The target is the enamine deaminase RidA from Alteromonas.

Target sequence: MSVFAASGPVYFPKSSGAAYSKAVQVDNTLYISGLLGMGKGGFSDDFNTQMTQLMANLSSTLSDFNLTSADVFKCTVMIDDMANWAAFNKIYVSFFEPDRLPARSAFGSDGLPANALVELECLAYMPAKG

Starting nanobody, numbered sequentially along its chain: QVQLQESGGGLVQPGGSLRLSCAASGRTQGILAASWFRQAPGKEREFVAVAFLYKDGAFYADSVQGRFTVSRDDAKNTVYLQMNSLKPEDTAVYYCAIYLAVSSPIAYGYWGQGTQVTVSA

Folding the sequences together gives this model.
């Protein structure tokens, strides 16, 4: 009957050996695993550089699903040092259209994996096939 | 592999203008963002600007906000940095970086060789 009746979550794997999925789709929602600002050479010590890399990594992940920032509706951000909040926020908002900012939770953490300065977890809408 | 050709640097007096260019060639499918960084002698590399290529606009470091503008010509795969009202503290080697979707989630940054900008009386 309905072409939109989902039978359960769809798991999109990361590289071999990873302890979590790149993303999981449930119905029209894509749950994207938390991303770090890791580049091909590791992490920059500069927050703005690492944050720029993080947002580029989110864009790369979205493009795998033919999505853009316009499809993101919720993000959670974890910051190692809340002194970087203003810098985080400026780069973060530039990634989105001004009138389509996602819902957001944000907080400081006592460290992040691999000594990252920031981590971002987002949810995106996956449109129904036409 | 992306190849970057940077140009437009030089010597300029305070208050002057320069336009830097960063032309990408080779594998240019999957470009997600372009950014500019700069490094003055004896200083750490500093973020200048980033544009995410799926939308209009750009984000700028506070030190250049209102004076520098990123623009692009998609037909030429070229990103520009228009630098107005230049100050001696803008003196640096400017680097263009292009981010590609290569192996998600990591976007690979490719960097140009750098273009010298010198602002002196």
């Amino acid at each position: 009957m309905s072409v939109f009746a989902a039978s359960g979550p769809v798991y999109f794997p990361k590289s071999s050996g990873a302890a979590y999925s790149k993303a999981v789709q449930v119905d029209n929602t894509l749950y994207i695993s938390g991303l770090l600002g890791m580049g091909k050479g590791g992490f920059s010590d500069d927050f703005n550089t690492q944050m720029t890399q993080l947002m580029a990594n989110l864009s790369s992940t979205l493009s795998d699903f033919n999505l853009t920032s316009a499809d993101v509706f919720k993000c959670t951000v974890m910051i190692d040092d809340m002194a970087n909040w203003a810098a985080f926020n400026k780069i973060y908002v530039s990634f989105f259209e001004p009138d389509r900012l996602p819902a957001r939770s944000a907080f400081g953490s006592d460290g992040l994996p691999a000594n990252a300065l920031v981590e971002l977890e987002c949810l995106a809408y996956m449109p129904a096939k036409g | 592999q992306v190849q970057l050709q940077e140009s437009g640097g030089g010597l300029v007096q305070p208050g002057g203008s320069l336009r830097l260019s960063c032309a990408a060639s080779g594998r240019t499918q999957g470009i997600l963002a372009a950014s500019w960084f700069r490094q003055a002698p004896g200083k750490e590399r500093e973020f200048v600007a980033v544009a995410f290529l799926y939308k209009d606009g750009a984000f700028y470091a506070d030190s250049v906000q209102g004076r520098f503008t990123v623009s692009r010509d998609d037909a030429k795969n070229t990103v520009y940095l228009q630098m107005n009202s230049l100050k001696p503290e803008d003196t640096a080697v400017y680097y263009c970086a292009i981010y590609l979707a290569v192996s998600s989630p990591i976007a690979y940054g490719y960097w140009g060789q750098g273009t010298q900008v010198t602002v002196s009386a």

Every structure and binding outcome here was predicted by computation, and none was measured.

Round 1 made Tyr54→Gly in the binder's CDR2 and Ser104→Tyr in CDR3, a pair predicted to boost binding over the starting design. Gly54 gave up tyrosine's contacts with target Ser69 and Phe95. At 104, hydrogen bonds to target Lys22 and Asp64 gave way to ring packing against Lys14, Lys22, Leu35 and Thr61. The broader contact may have helped, though neither edit was tested alone. This design became the reference.

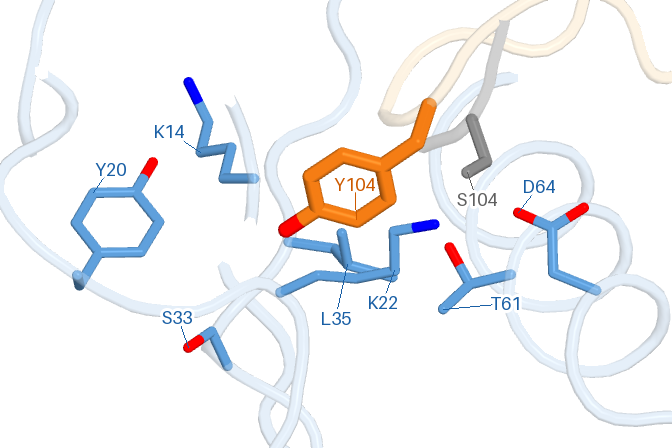
Ser104→Tyr near target Lys14, Lys22, Leu35 and Thr61, with the old side chain gray, the new one orange and target residues blue. Only one of the repeated predictions is pictured each time, with dashes for its possible hydrogen bonds; a bond that most other predictions lack is treated as absent in the text.

Round 2 combined Gly54→Ser, Phe59→Val and Ile106→Arg, and scored below the reference, which stayed in place. Ser54 added hydrogen bonds to target Ser69 and the Phe95 backbone, but Val59 in CDR2 traded target Ile91 for Ser94. Arg106 in CDR3 kept isoleucine's contacts with target Met38 and Gly39, while perhaps placing an unwelcome charge near Lys40.

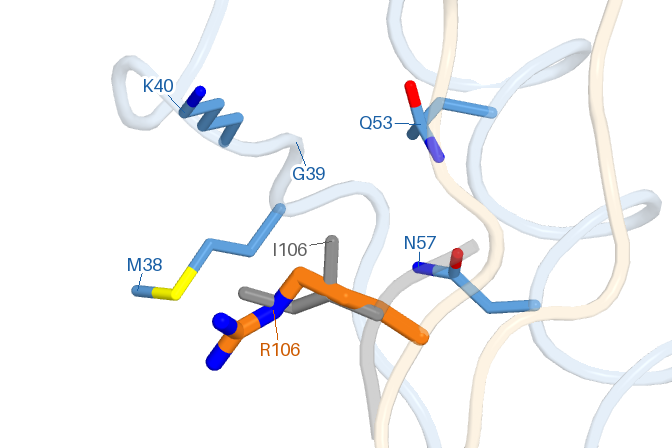
Ile106→Arg beside target Met38, Gly39 and Lys40.

Round 3 tried Tyr104→Phe, and predicted affinity was far lower. The ring still met target Lys22 and Thr61 but left Lys14 and Leu35. Since only a hydroxyl was removed, that group may have helped seat the ring among polar neighbours.

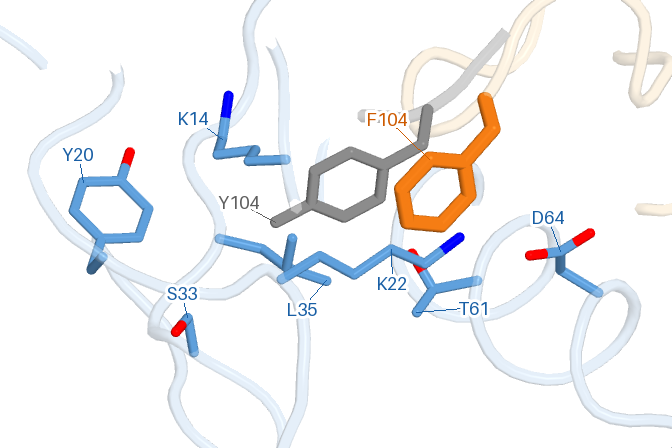
Tyr104→Phe near target Lys14, Lys22, Leu35 and Thr61.

Ala107→His, in round 4, was predicted to diminish binding sharply, and no reliable complex emerged. This CDR3 alanine had rested on target Ala56 while its backbone hydrogen-bonded to Gln53 and Asn57. Such a close approach to the helix probably left no room for a ring.

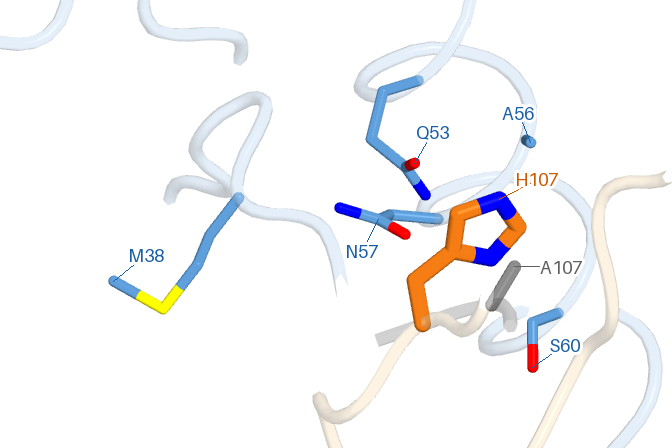
Ala107→His laid onto the reference's pose, near target Gln53, Ala56 and Asn57.

Round 5 paired Ala33→Leu in CDR1 with Tyr104→Asp and was predicted to bind more weakly. Leu33 reached target Ala56, which alanine had only grazed. Asp104 hydrogen-bonded to target Ser15 but surrendered all the tyrosine's packing, possibly a poor exchange.

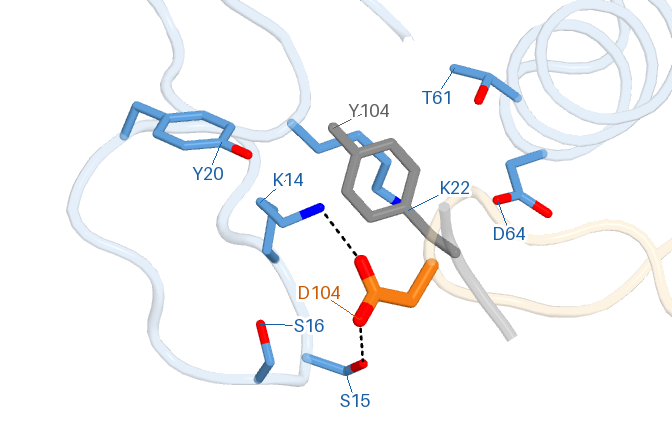
Tyr104→Asp near target Lys14, Ser15 and Lys22.

Round 6 brought Lys55→Gln, Val102→Thr and Gly109→Leu, which together scored above the reference. In CDR2, Lys55 had simply leaned on target Phe95 and Phe96. Glutamine, whose amide both donates and accepts hydrogen bonds, kept those contacts and bonded to Ser69 and the backbones of Phe95 and Glu97.

In CDR3, Thr102 gained a backbone hydrogen bond to target Ser60, while Leu109 lost glycine's backbone bond to Lys40. Binder Tyr104 shifted from Lys14, Lys22 and Leu35 toward target Ser15. The new polar contacts plausibly explained the gain, though no edit could claim it alone. All three were carried forward.

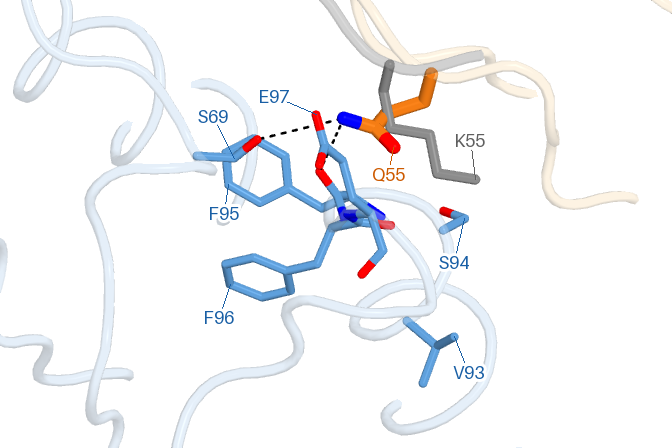
Lys55→Gln beside target Ser69, Phe95, Phe96 and Glu97.

With Tyr99→Leu and Pro105→Thr, both in CDR3, round 7 scored far below the new reference and gave no dependable pose. Tyr99 had lain across target Thr52, Gln53 and Ala56, a helix surface that leucine might cover poorly. Pro105 had only brushed the target.

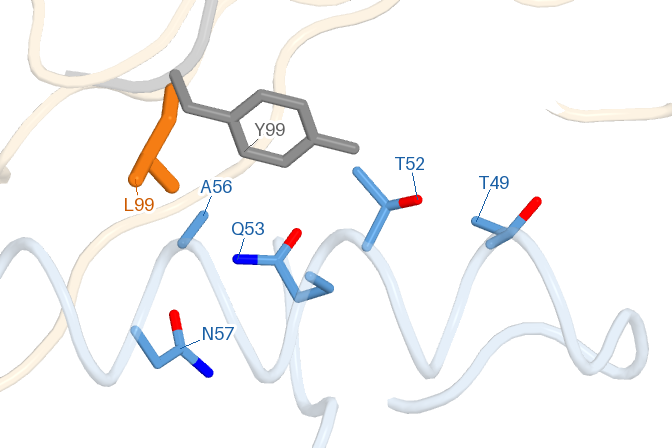
Tyr99→Leu near target Thr52, Gln53 and Ala56.

Round 8 made Tyr108→Lys in CDR3, and predicted affinity fell steeply, leaving the pose uncertain. Tyr108 had no stable target contact in the reference, so lost contacts did not explain this. It had touched target Lys40 in the starting design, however, making repulsion between lysines a possibility.

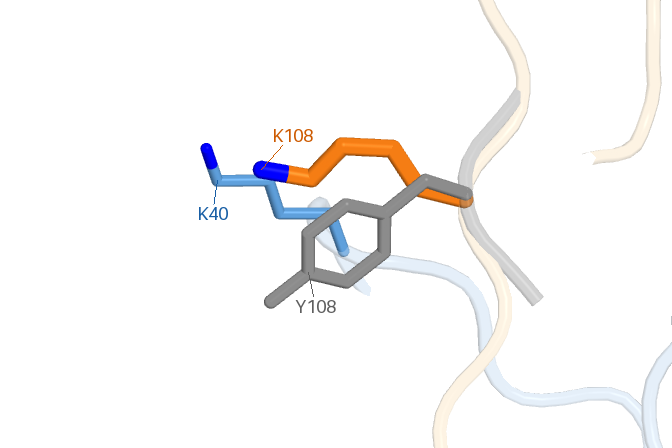
Tyr108→Lys laid onto the reference's pose, near target Lys40.

Round 9 joined Tyr99→His with Tyr104→Asp and was predicted to diminish binding. His99 hydrogen-bonded to target Gln53 and kept Ala56 but no longer covered Thr52. Asp104 replaced packing against target Ser15 with a hydrogen bond. As in round 5, extra polar bonds apparently failed to repay lost packing.

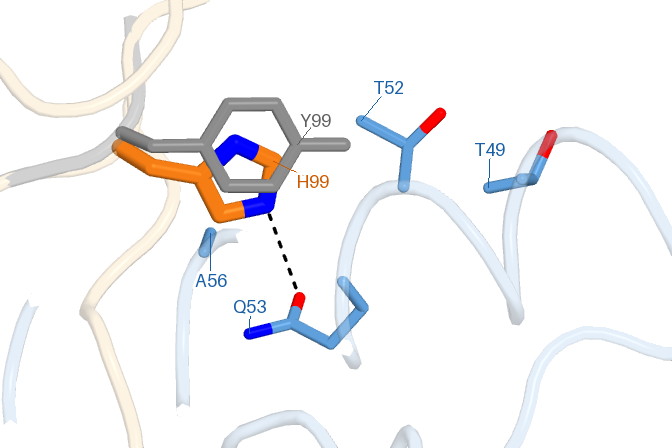
Tyr99→His beside target Thr52, Gln53 and Ala56.

Leu32→Val, Phe52→Tyr and Phe59→Ile made up round 10, which was predicted to bind much more weakly. Val32 in CDR1 slid from target Ser60 toward Ala56. In CDR2, Tyr52 kept phenylalanine's hydrophobic partners, target Met55, Ile91 and Phe95, and bonded to the Thr52 backbone, while Ile59 lost target Asn48 and gained Ser94. Binder Gln55 also let go of target Glu97, suggesting that CDR2 sat less well.

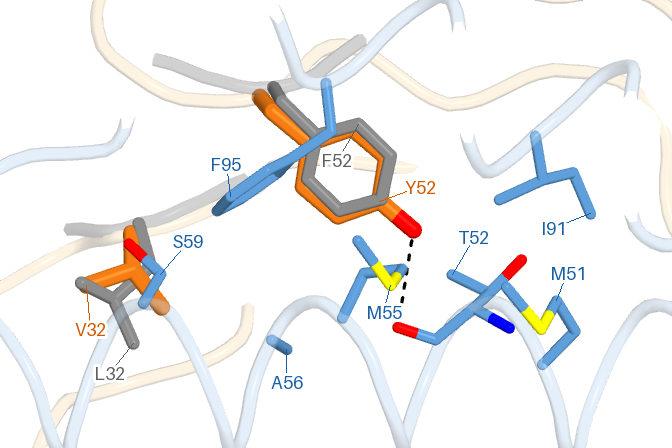
Phe52→Tyr and Leu32→Val near target Thr52, Met55, Ala56, Ser59 and Phe95.

Round 11 tested Phe59→Val, Tyr99→Phe and Ile106→Thr, and it scored far below the reference. Phe99 preserved the tyrosine's contacts. Val59 lost target Asn48 while reaching Ser94, and Thr106 abandoned target Met38 and Gly39 for Asn57. Shrinking these hydrophobic side chains may have been costly, although the missing hydroxyl at 99 could also have mattered.

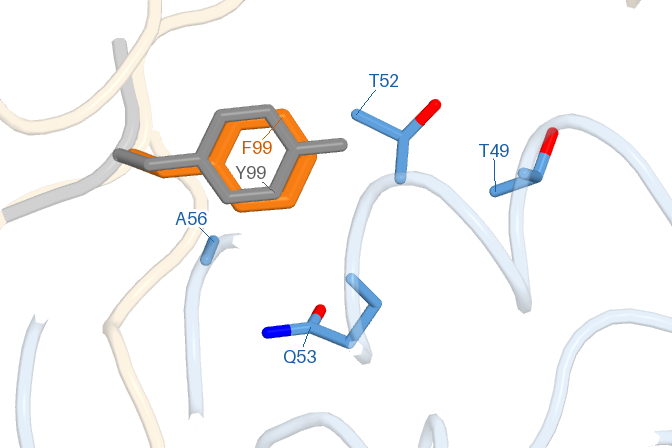
Tyr99→Phe against target Thr52, Gln53 and Ala56.

Round 12 took Pro105→Thr alone, and predicted affinity was essentially unchanged, so the reference stood. Threonine touched target Lys22, while binder Tyr104 lost target Ser15. This tolerance pointed to Tyr99→Leu as the likely problem in round 7.

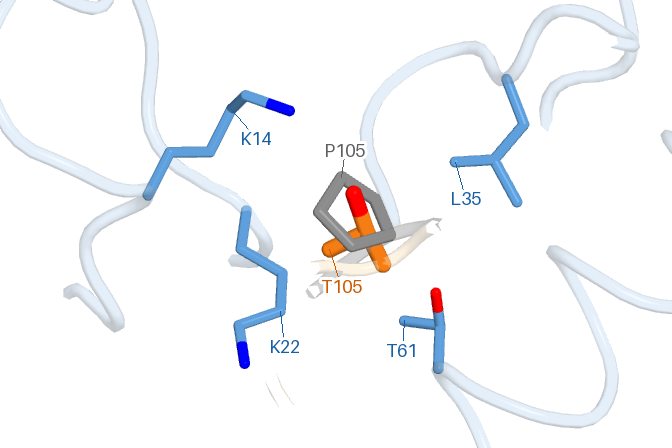
Pro105→Thr near target Lys14, Lys22, Leu35 and Thr61.

In round 13, Phe52→Leu, Gln55→Leu and Tyr104→His were predicted to diminish binding greatly, with no trustworthy complex to inspect. Leu52 offered less surface to target Met55, Ile91 and Phe95, and Leu55 could not make glutamine's side-chain hydrogen bonds. His104 replaced a ring that had touched target Ser15. Any of these could have contributed.

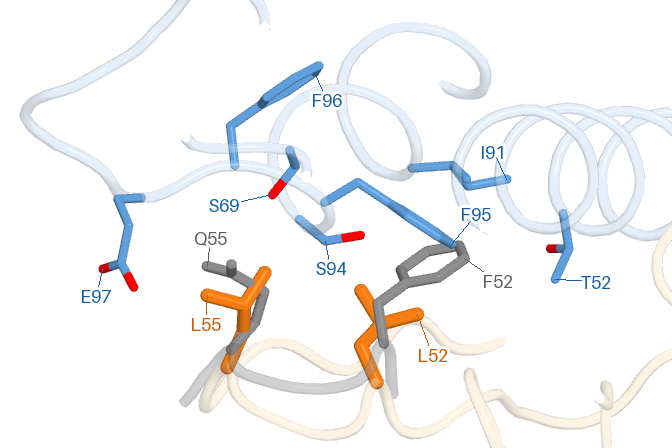
Gln55→Leu and Phe52→Leu near target Ser69, Ile91, Phe95 and Glu97.

Round 14 introduced Phe52→Tyr, Tyr99→Lys and Thr102→Tyr; predicted affinity was much lower and the pose again unresolved. The edits added a hydroxyl near the target's hydrophobic Met55, swapped the ring over Ala56 for a flexible charged chain, and added bulk near Ser60. Their effects could not be separated.

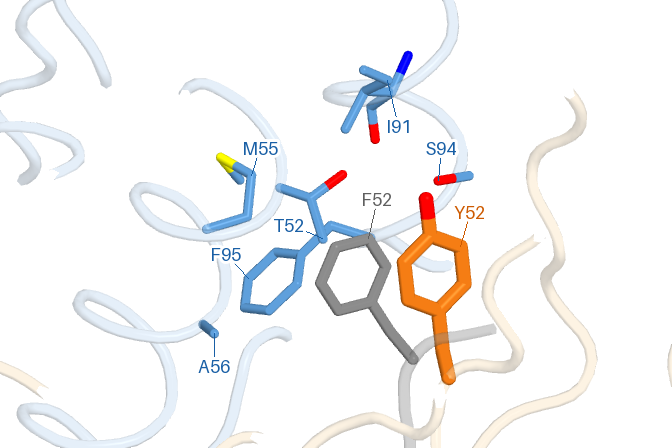
Phe52→Tyr laid onto the reference's pose, near target Met55, Ile91 and Phe95.

Pro105→Gly, in round 15, was predicted to bind more tightly and became the reference. Like proline, glycine only skimmed target Asn57 and Thr61. Nearby, binder Tyr108 regained target Lys40, while Tyr104 left Ser15. Glycine's backbone freedom may have let CDR3 settle more comfortably.

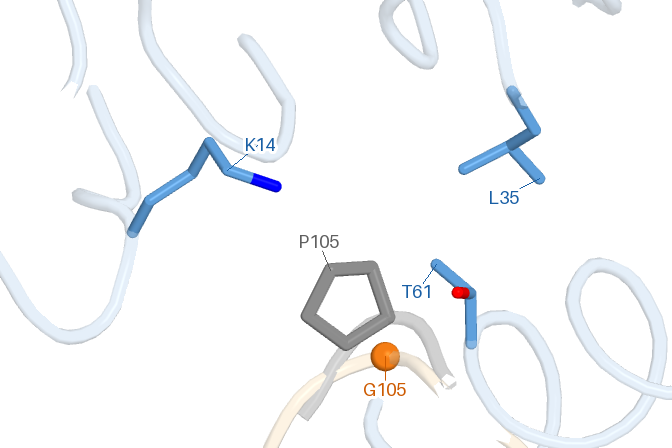
Pro105→Gly near target Lys14, Leu35 and Thr61.

Round 16 made Gly105→Arg, which scored far below that reference. Arginine added contacts with target Lys14, Lys22 and Leu35 and a hydrogen bond to the Gly34 backbone. It also put its positive charge close to Lys14, and repulsion probably outweighed those additions.

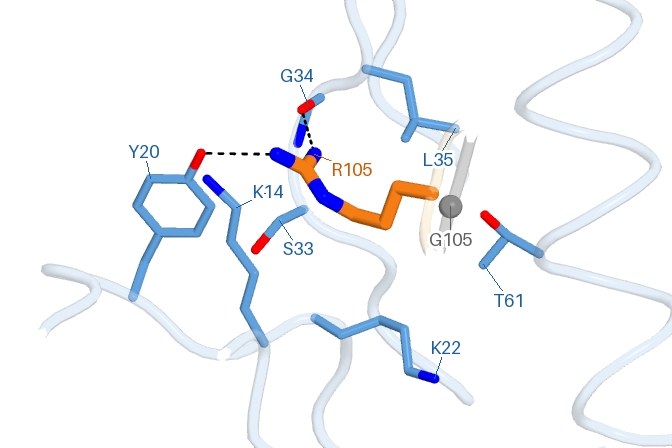
Gly105→Arg among target Lys14, Lys22, Gly34 and Leu35.

Round 17 combined Leu32→Tyr, Ile106→Thr and Tyr108→Gln, and was predicted to bind far more weakly, without a credible pose. The original side chains had rested on the target: Leu32 on Ser59 and Ser60, Ile106 on Met38 and Gly39, and Tyr108 on Lys40. Crowding at the helix or lost packing on the loop could each have been responsible.

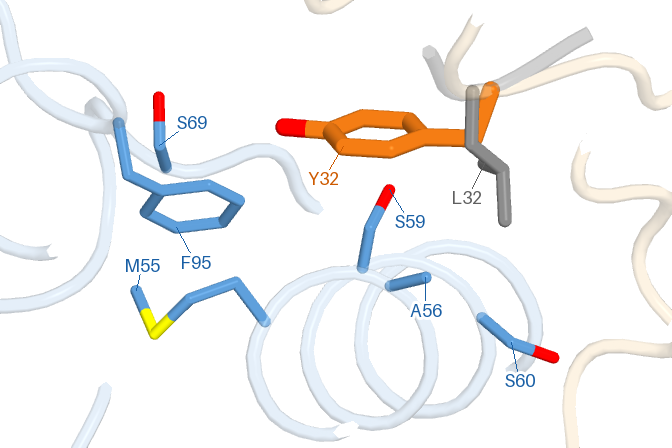
Leu32→Tyr near target Ala56, Ser59 and Ser60.

Round 18 made Leu32→Val with the CDR2 edits Asp56→Pro and Gly57→Asn, and scored about level with the reference, which was retained. Val32 again traded target Ser60 for Ala56. Positions 56 and 57 had lacked stable contacts; now Pro56 touched target Pro98 and Asn57 grazed Ser94 and Pro98, with no evident net benefit.

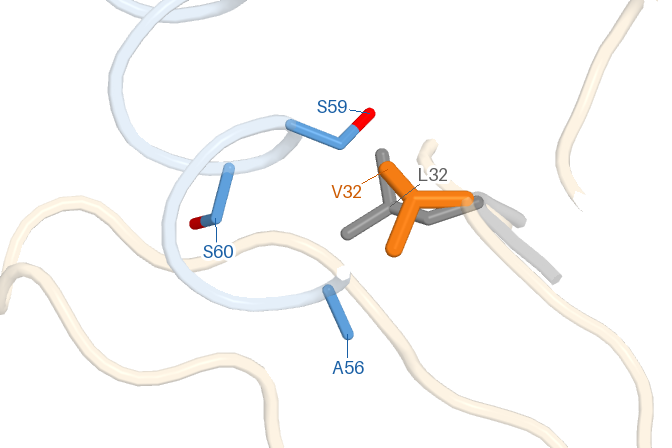
Leu32→Val beside target Ala56, Ser59 and Ser60.

The best design came from round 15 and carried Tyr54→Gly, Lys55→Gln, Val102→Thr, Ser104→Tyr, Pro105→Gly and Gly109→Leu. Its interface was modelled with confidence, and its predicted affinity was far higher than that of the starting design.

Final sequence: QVQLQESGGGLVQPGGSLRLSCAASGRTQGILAASWFRQAPGKEREFVAVAFLGQDGAFYADSVQGRFTVSRDDAKNTVYLQMNSLKPEDTAVYYCAIYLATSYGIAYLYWGQGTQVTVSA

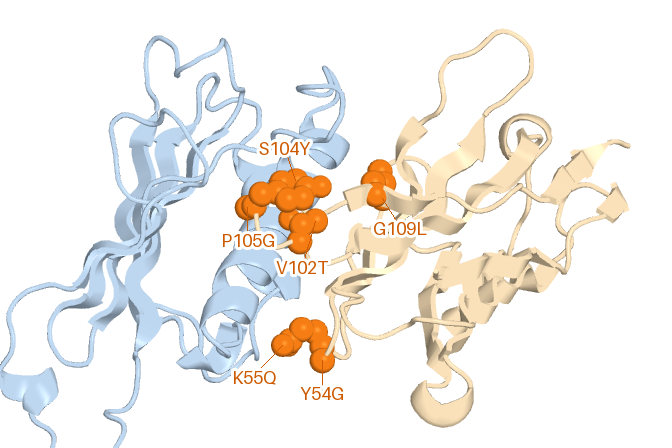
The final complex, with the target pale blue, the binder pale orange and side chains that differ from the start as orange spheres.

The predictions favor a binder that covers the target's Asn48–Asp64 helix and the neighbouring helix bearing Ile91 and Phe95. On the binder, that meant phenylalanine at 52 and 59, tyrosine at 99, an aliphatic residue at 32, and a small Ala107 whose backbone could reach target Gln53 and Asn57. Framework Phe37 and Phe47 added packing on target Thr49 and Asn48.

Around this core, the models favored Gln55 bonding to the target backbone at Phe95 and Glu97, Thr102 against Ser60, and Ile106 and Tyr108 along the Met38–Lys40 loop. Glycine suited 105, and tyrosine was preferred at 104, although it held no stable contact in the final model. Several of these preferences rested on combined edits and remained tentative. The predictions argued against bulk at 107, positive charge near target Lys14 or Lys40, and giving up aromatic packing for an extra hydrogen bond.